User: Which surface of the target, bacterial biotin carboxylase, does this minibinder cover?

Target: MAHQVLAEMVANVLSVVAEPGATVAAGDIIVILESMKMEIPVLAEAGGILLDVKVRAGDVVQEGDILAVVA

Starting binder: SDIVDAAMFMLEIMMRRGEPGRVMPFRFGTLNVVIERLSATRLSLTIIAPEDNPEYSDADLDAIAAAARARVEREDGIWRLEATWRREPPQ

Co-folded model of the target and the binder:
């Protein structure tokens, strides 16, 4: 049951916290975004294996962009 | 103020894309903020400030509450507000 982790706003990617291949639990931080002076952790919605991270620190993302895939 | 703008932006995102039970944390300067979707129409916003130098004021919280049409509850060191969002006609 793979799912995509999506950006919910225009943001800069501040850091990628979780690495592909890692096991994540619900509530674990996958990436940290920066927008409007906020630091916004993007959290895993459910536990699983982080199959891929689609972004790197320094990237700009738009609402709806895929950040990561968790299975 | 900057914190008011940030809080309102995140409240709007939570209204558009959140379901009940969803929690959205973020940090603004030294402030830790948590928004929770309490129900289909209610949100809470909690601001947790460091003990020695908060970057917000009662006026900032009042401004957020007014813009969100929310009521405010205050506890020592933790400010909490609850907002109700309403869909505007026409659809």
């Amino acid at each position: 049951m793979a799912h995509q982790v999506l950006a919910e706003m225009v943001a800069n990617v501040l850091s990628v916290v979780a690495e592909p291949g890692a096991t994540v639990a619900a509530g674990d931080i996958i990436v940290i975004l920066e927008s409007m002076k906020m630091e916004i952790p993007v959290l895993a919605e459910a536990g699983g294996i982080l199959l891929d991270v689609k972004v790197r620190a320094g990237d700009v993302v738009q609402e709806g962009d895929i950040l990561a895939v968790v299975a | 103020s900057d914190i008011v703008d940030a809080a309102m932006f995140m409240l709007e995102i939570m209204m558009r894309r959140g379901e009940p039970g969803r929690v959205m944390p973020f940090r603004f300067g030294t402030l830790n903020v948590v928004i929770e979707r309490l129900s289909a129409t209610r949100l809470s916003l909690t601001i947790i400030a460091p003990e020695d130098n908060p970057e917000y004021s009662d006026a900032d919280l009042d401004a957020i509450a007014a813009a969100a049409r929310a009521r405010v509850e205050r506890e020592d060191g933790i400010w909490r507000l609850e907002a109700t969002w309403r869909r505007e006609p026409p659809q």

Expert: It covers the target's strand from M38 to L43 and nearby loops, where hydrophobic M9, M36, M38 and I40 lie among charged E8, K37 and E39. The binder lays its first helix over this patch and pairs its first strand with the target's. Every structure and outcome here is computed, and none is measured. Each variant is compared with the template, the best design so far, initially the starting binder.

User: Describe the change in predicted affinity from R22E+F26D+R27S.

Expert: Predicted affinity falls sharply. In the template, loop residue R22 forms a salt bridge with target E8, while on the first strand F26 covers target M38 and I40 and R27 pairs backbones with target E39. The variant has no reliable pose, plausibly because it sets one acid against another and a second against a hydrophobic patch.

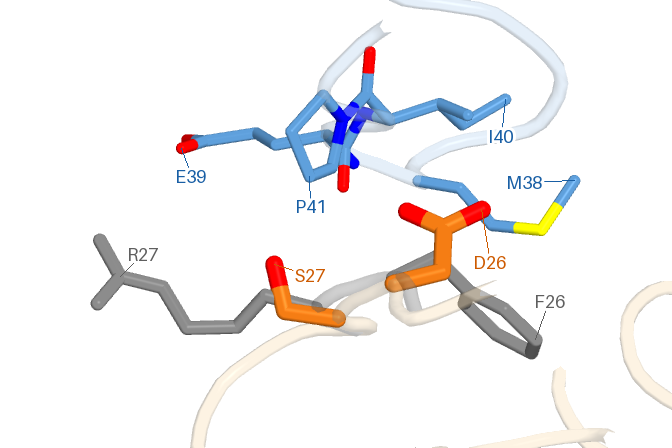
F26D+R27S overlaid on the template's pose, with old side chains gray, new ones orange and target M38 to P41 blue. The close-ups each come from a single predicted structure, whose polar contacts are dashed; the text goes by what most predictions agree on, which may be fewer bonds.

User: After A6D+R22A+F26Y+R27Q, does the binder attach better?

Expert: No, it is predicted to attach far less well, with no dependable pose. Binder A6, on the first helix, rests against target M38, where burying an aspartate is probably costly. Alanine also cannot replace R22's bridge to target E8.

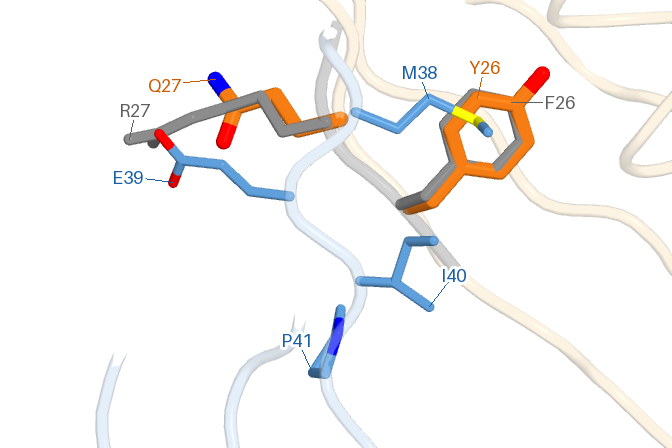
F26Y+R27Q overlaid on the template's pose, beside target M38 to P41.

User: Does A6I+F26W make this a weaker binder?

Expert: Yes, a much weaker one in the prediction. Binder A6 and F26 both touch target M38. Their replacements are hydrophobic but larger, so crowding is a reasonable guess, though no trustworthy pose confirms it.

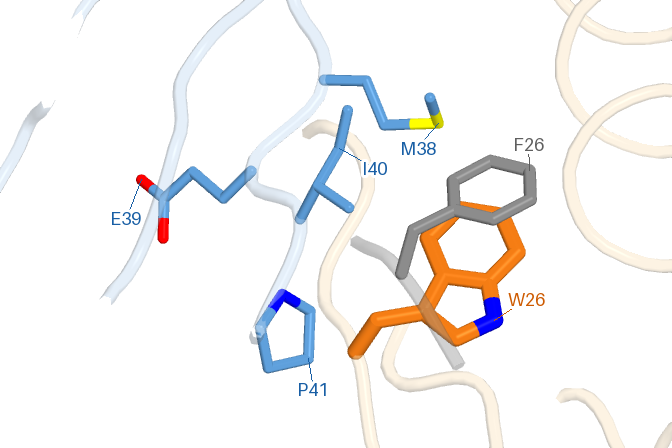
F26W beside target M38 to P41.

User: Should I expect I13G+F28G to boost binding?

Expert: No, expect a steep decline. The binder's helix residue I13 lies against target E8 and M9, and its strand residue F28 against target K37. Glycines remove both side chains and may loosen the fold, which could explain why no clear pose emerges.

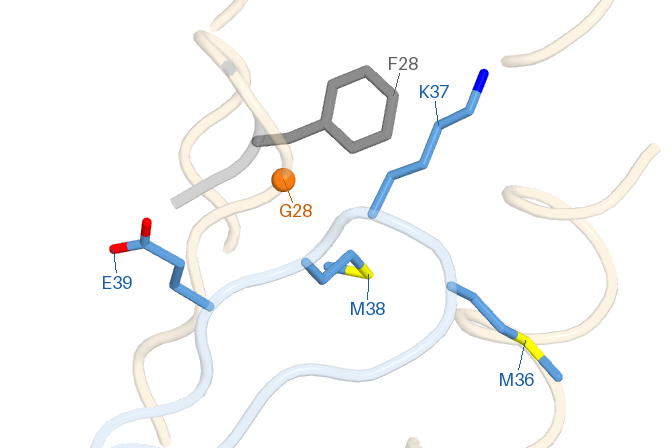
F28G beside target M36 to E39.

User: How does predicted affinity change with D2W+M10F+R17Y+F26W?

Expert: Predicted affinity drops greatly, and the pose is uncertain. On the template's helix, D2 bridges to target K37, M10 nestles among target M9, M38 and I40, and R17 only grazes target E8 and E63. The aromatic replacements forfeit that bridge and may overfill the center.

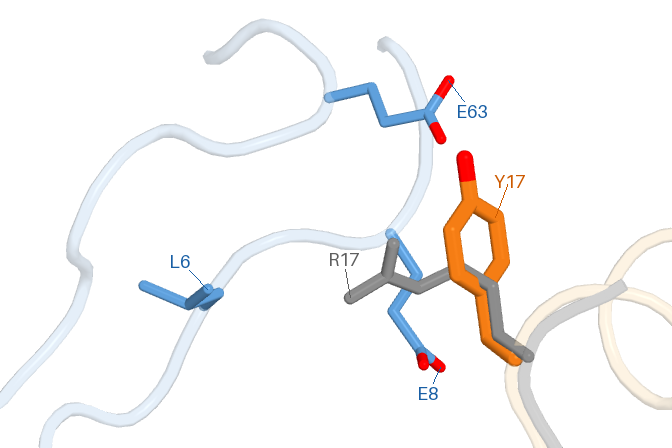
R17Y overlaid on the template's pose, near target L6, E8 and E63.

User: Does the binder attach better after I13L+E51D+D76Q?

Expert: Yes, it is predicted to attach better, and this variant becomes the template. Binder L13 keeps the contact with target E8 but loses the one with target M9. Binder loop positions 51 and 76 make no lasting target contact before or after, so the contacts do not explain the gain.

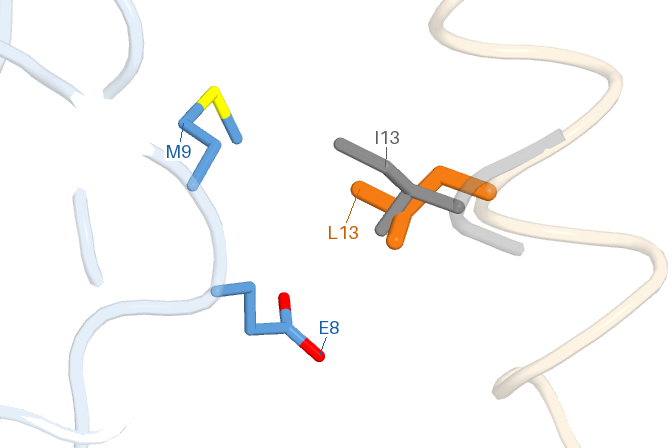
I13L beside target E8 and M9.

User: Is the binder weaker with L13V+R17E+F26V?

Expert: Yes, predicted binding is far weaker. In this template R17 bridges to target E63, whereas E17 puts negative charge near target E8 and E63, probably repelling both. Binder V26 touches target I40 but misses M38, V13 trades target E8 for M9, and binder P25 leaves target L43. New contacts, including binder R16 with target E8 and E63, apparently cannot compensate.

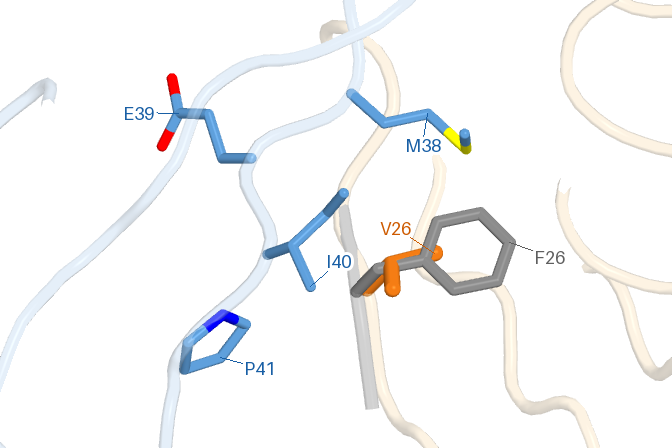
F26V beside target M38 to P41.

User: Is R22K+F26M likely to boost binding?

Expert: No, expect a decline. Binder K22 still bridges to target E8, and M26 still covers target M38 and I40. With the partners unchanged, the reason is unclear, though a flexible methionine may fit less snugly than a flat ring.

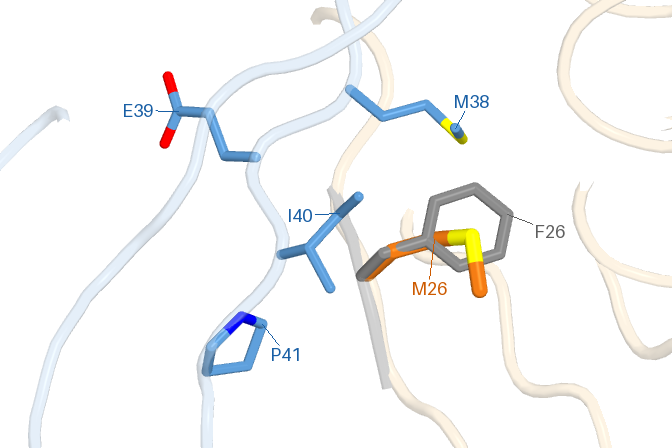
F26M beside target M38 to P41.

User: Describe what A6W+M10W+R17F+P25N does to predicted affinity.

Expert: Predicted affinity falls steeply, leaving no credible pose. Binder A6 and M10 both meet target M38, where two tryptophans probably lack room. The variant also removes the charge that R17 offers target E63 and the strand proline that rests on target L43.

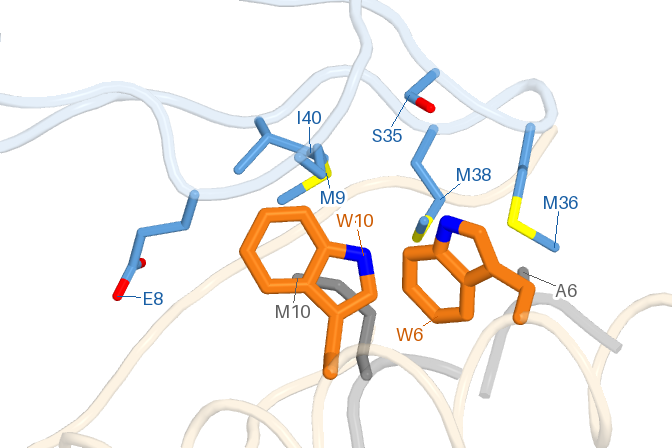
A6W+M10W overlaid on the template's pose, near target M9, M36, M38 and I40.

User: With A6I+F9I+F26L+F28E, does it attach better?

Expert: No, modelled attachment is much poorer, and its placement is unreliable. In the template, helix residue F9 covers target M9 and M36, F26 covers target M38 and I40, and F28 meets target K37. Losing three rings while enlarging binder position 6 probably spoils the fit.

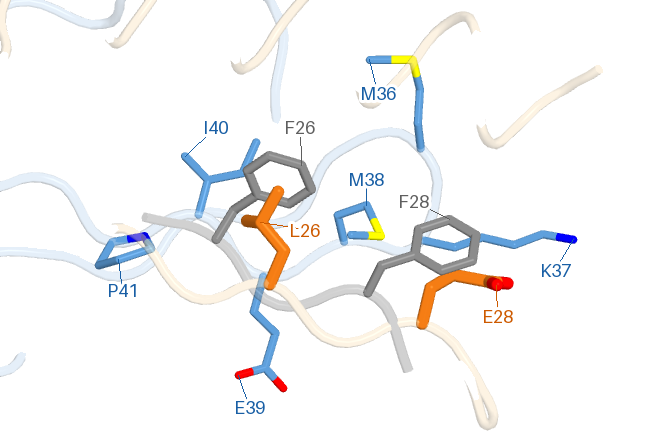
F26L+F28E beside target M36 to P41.

User: Does A6F+F9V weaken the binder?

Expert: Yes, it is computed to be far weaker. Binder F6 reaches target M36 and K37 as well as M38, but V9 loses target M9, and binder D2 stops nestling against target K37. The new ring may displace its neighbors, so touching more residues need not mean fitting better.

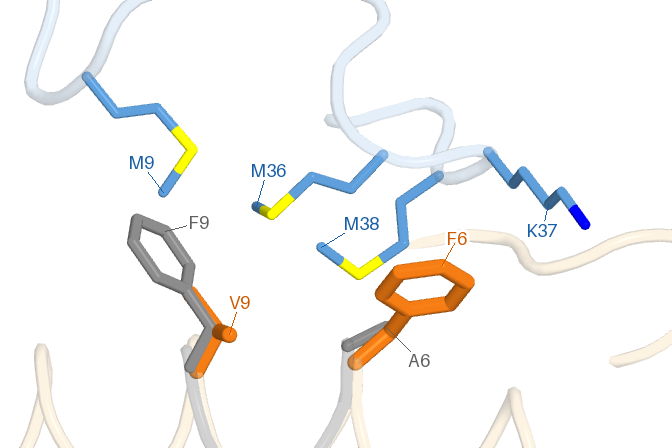
A6F+F9V beside target M9 and M36 to M38.

User: Should I expect a boost from F26H+R27I?

Expert: No, expect a large decline, with no settled pose. Besides pairing backbones, this template's R27 lies along target E39 and forms a salt bridge with it. Isoleucine cannot supply that charge, and polar histidine probably suits target M38 and I40 less than phenylalanine does.

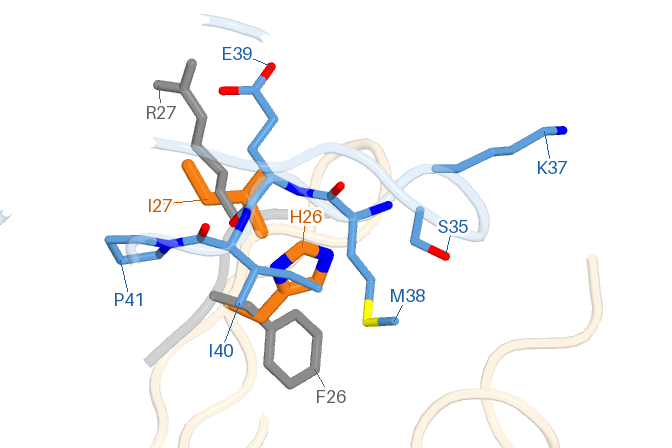
F26H+R27I overlaid on the template's pose, near target K37 to P41.

User: What happens to predicted affinity with F9W+L13N+F26I+R27M?

Expert: Predicted affinity falls a long way. Binder W9 adds contacts with target S35 and M38, and N13 hydrogen-bonds to the backbone of target E8. However, binder I26 loses target I40, and M27 keeps the backbone pairing with target E39 without the salt bridge. The strand's losses may outweigh the helix's gains.

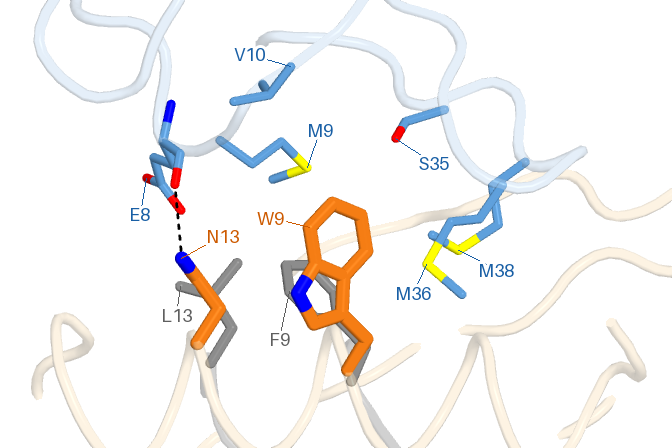
F9W+L13N near target E8, M9, S35, M36 and M38.

User: After L13I+P54E, does the binder attach better?

Expert: Yes, far better in the prediction, and this becomes the template. The restored I13 touches target M9 again alongside E8, and binder R16 gains a bridge to target E63, though binder D2 loses its packing against target K37. Binder loop position 54 has no stable target contact either way. Since the reverse mutation at position 13 also appears in an improved variant, isoleucine cannot simply take the credit.

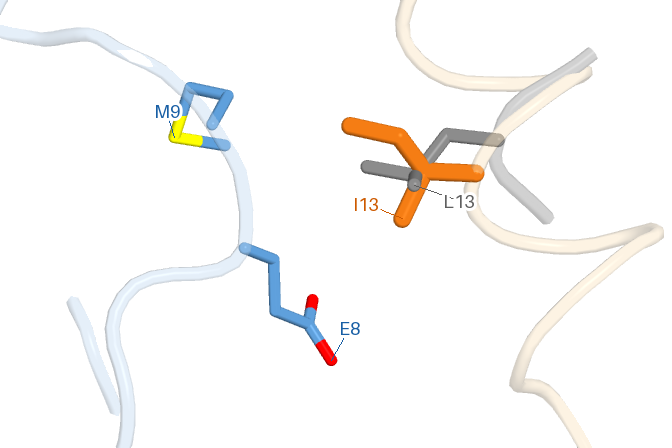
L13I beside target E8 and M9.

User: Would E55D+A68T+Q76H make it a weaker binder?

Expert: Yes, it is predicted to be much weaker. Binder positions 55 and 76 sit in loops and 68 in the second helix, and none steadily touches the target before or after. Binder R16 loses its bridge to target E63 while D2 regains packing against target K37. Any effect seems indirect, and the contacts hardly explain its size.

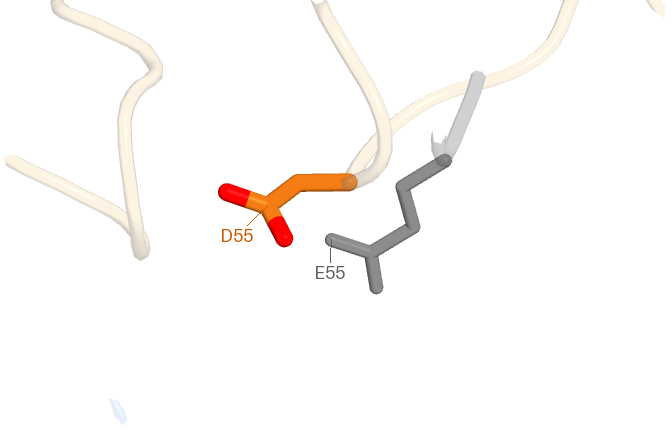
E55D with the template overlaid on the variant's pose and no target residue close enough to draw.

User: Should A6S+R22M+R27K+F28L boost binding?

Expert: No, expect a major decline. Binder S6 adds a hydrogen bond to the backbone of target M36, and L28 still meets target K37. But binder M22 and I13 lose touch with target E8, and K27 pairs backbones with target E39 without a salt bridge. The lost charge pairs are a plausible cause.

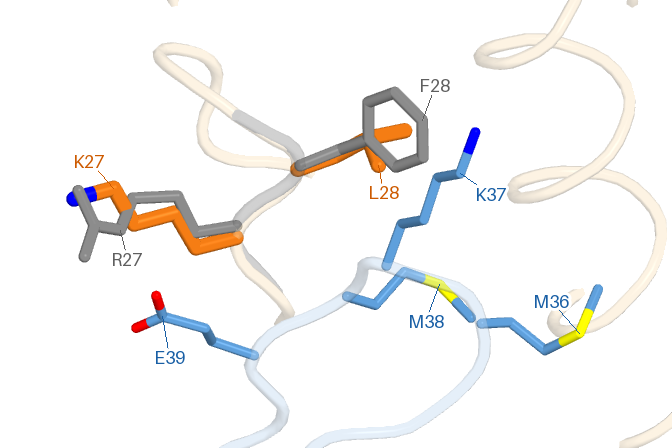
R27K+F28L beside target M36 to E39.

User: Describe the change in predicted affinity from R22V+F28V.

Expert: Predicted affinity drops heavily, and no convincing pose remains. Valine cannot reproduce R22's bridge to target E8, and it offers target K37 less surface than F28 does. Either loss could contribute.

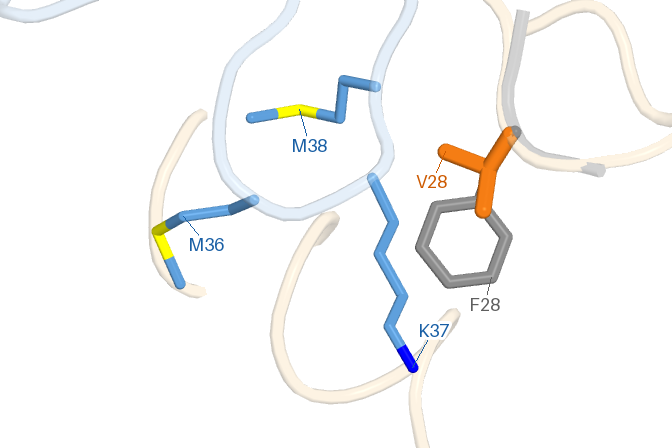
F28V beside target M36 to M38.

User: Does it attach better after F9A+E19R+A40P+N53D?

Expert: Yes, it is predicted to attach better, making this the new template. Binder loop position 19, previously without a steady partner, now bridges to target E45. That may offset the shrinking of binder position 9, which keeps target M36 but loses M9. Binder loop positions 40 and 53 still make no lasting target contact, and no single mutation can be credited.

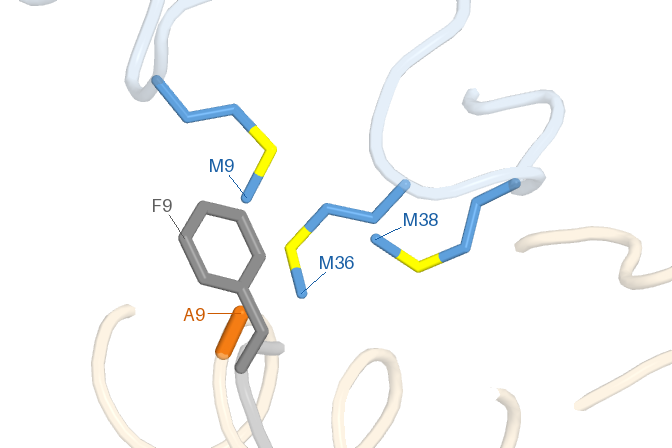
F9A beside target M9, M36 and M38.

User: Does I13Y+R27K make it weaker?

Expert: Yes, predicted binding is weaker. Binder Y13 keeps target E8 but exchanges target M9 for E63, and K27 retains only its backbone bond to target E39. Binder R22 gains a bridge to target E45 and M24 meets target E8, apparently too little to compensate.

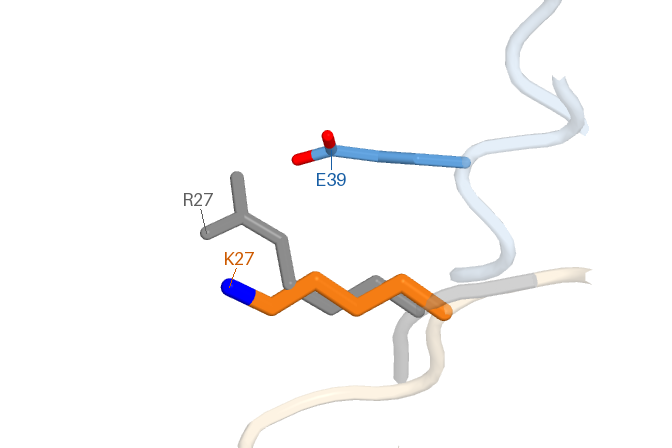
R27K beside target E39.

User: Which design is best overall?

Expert: The current template, which is predicted to bind far better than the start and has a confidently modelled interface. It carries F9A+E19R+A40P+E51D+N53D+P54E+D76Q, with position 13 back at isoleucine.

Final binder: SDIVDAAMAMLEIMMRRGRPGRVMPFRFGTLNVVIERLSPTRLSLTIIAPDDDEEYSDADLDAIAAAARARVEREQGIWRLEATWRREPPQ

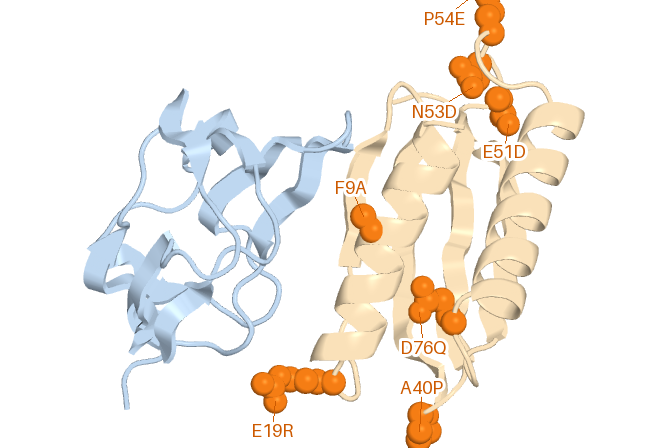
The final complex, with the target pale blue, the binder pale orange and side chains that differ from the start as orange spheres.

User: What does this target want from a binder?

Expert: The predictions favor a closely fitted hydrophobic center with complementary charges around it, although mutations always come in groups, so each preference is an inference. In the center, they favor a small A6 against target M38, M10 and F26 over target M38 and I40, and isoleucine or leucine at binder position 13 beside target E8. Binder position 9 can be as small as alanine, at least alongside its accompanying mutations. Along the strand, they favor P25 on target P41 and L43, F28 on target K37, and R27 holding target E39 by both backbone and charge.

At the rim, they favor binder arginines facing target acids: R16 and R17 with E63, R19 with E45, and R22 with E8. Binder D2 supplies the opposite charge for target K37. They disfavor bulky residues at binder positions 6 and 10, replacing F26 or F28, placing acids near target E8 or E63, and giving up R22 or R27, even for lysine.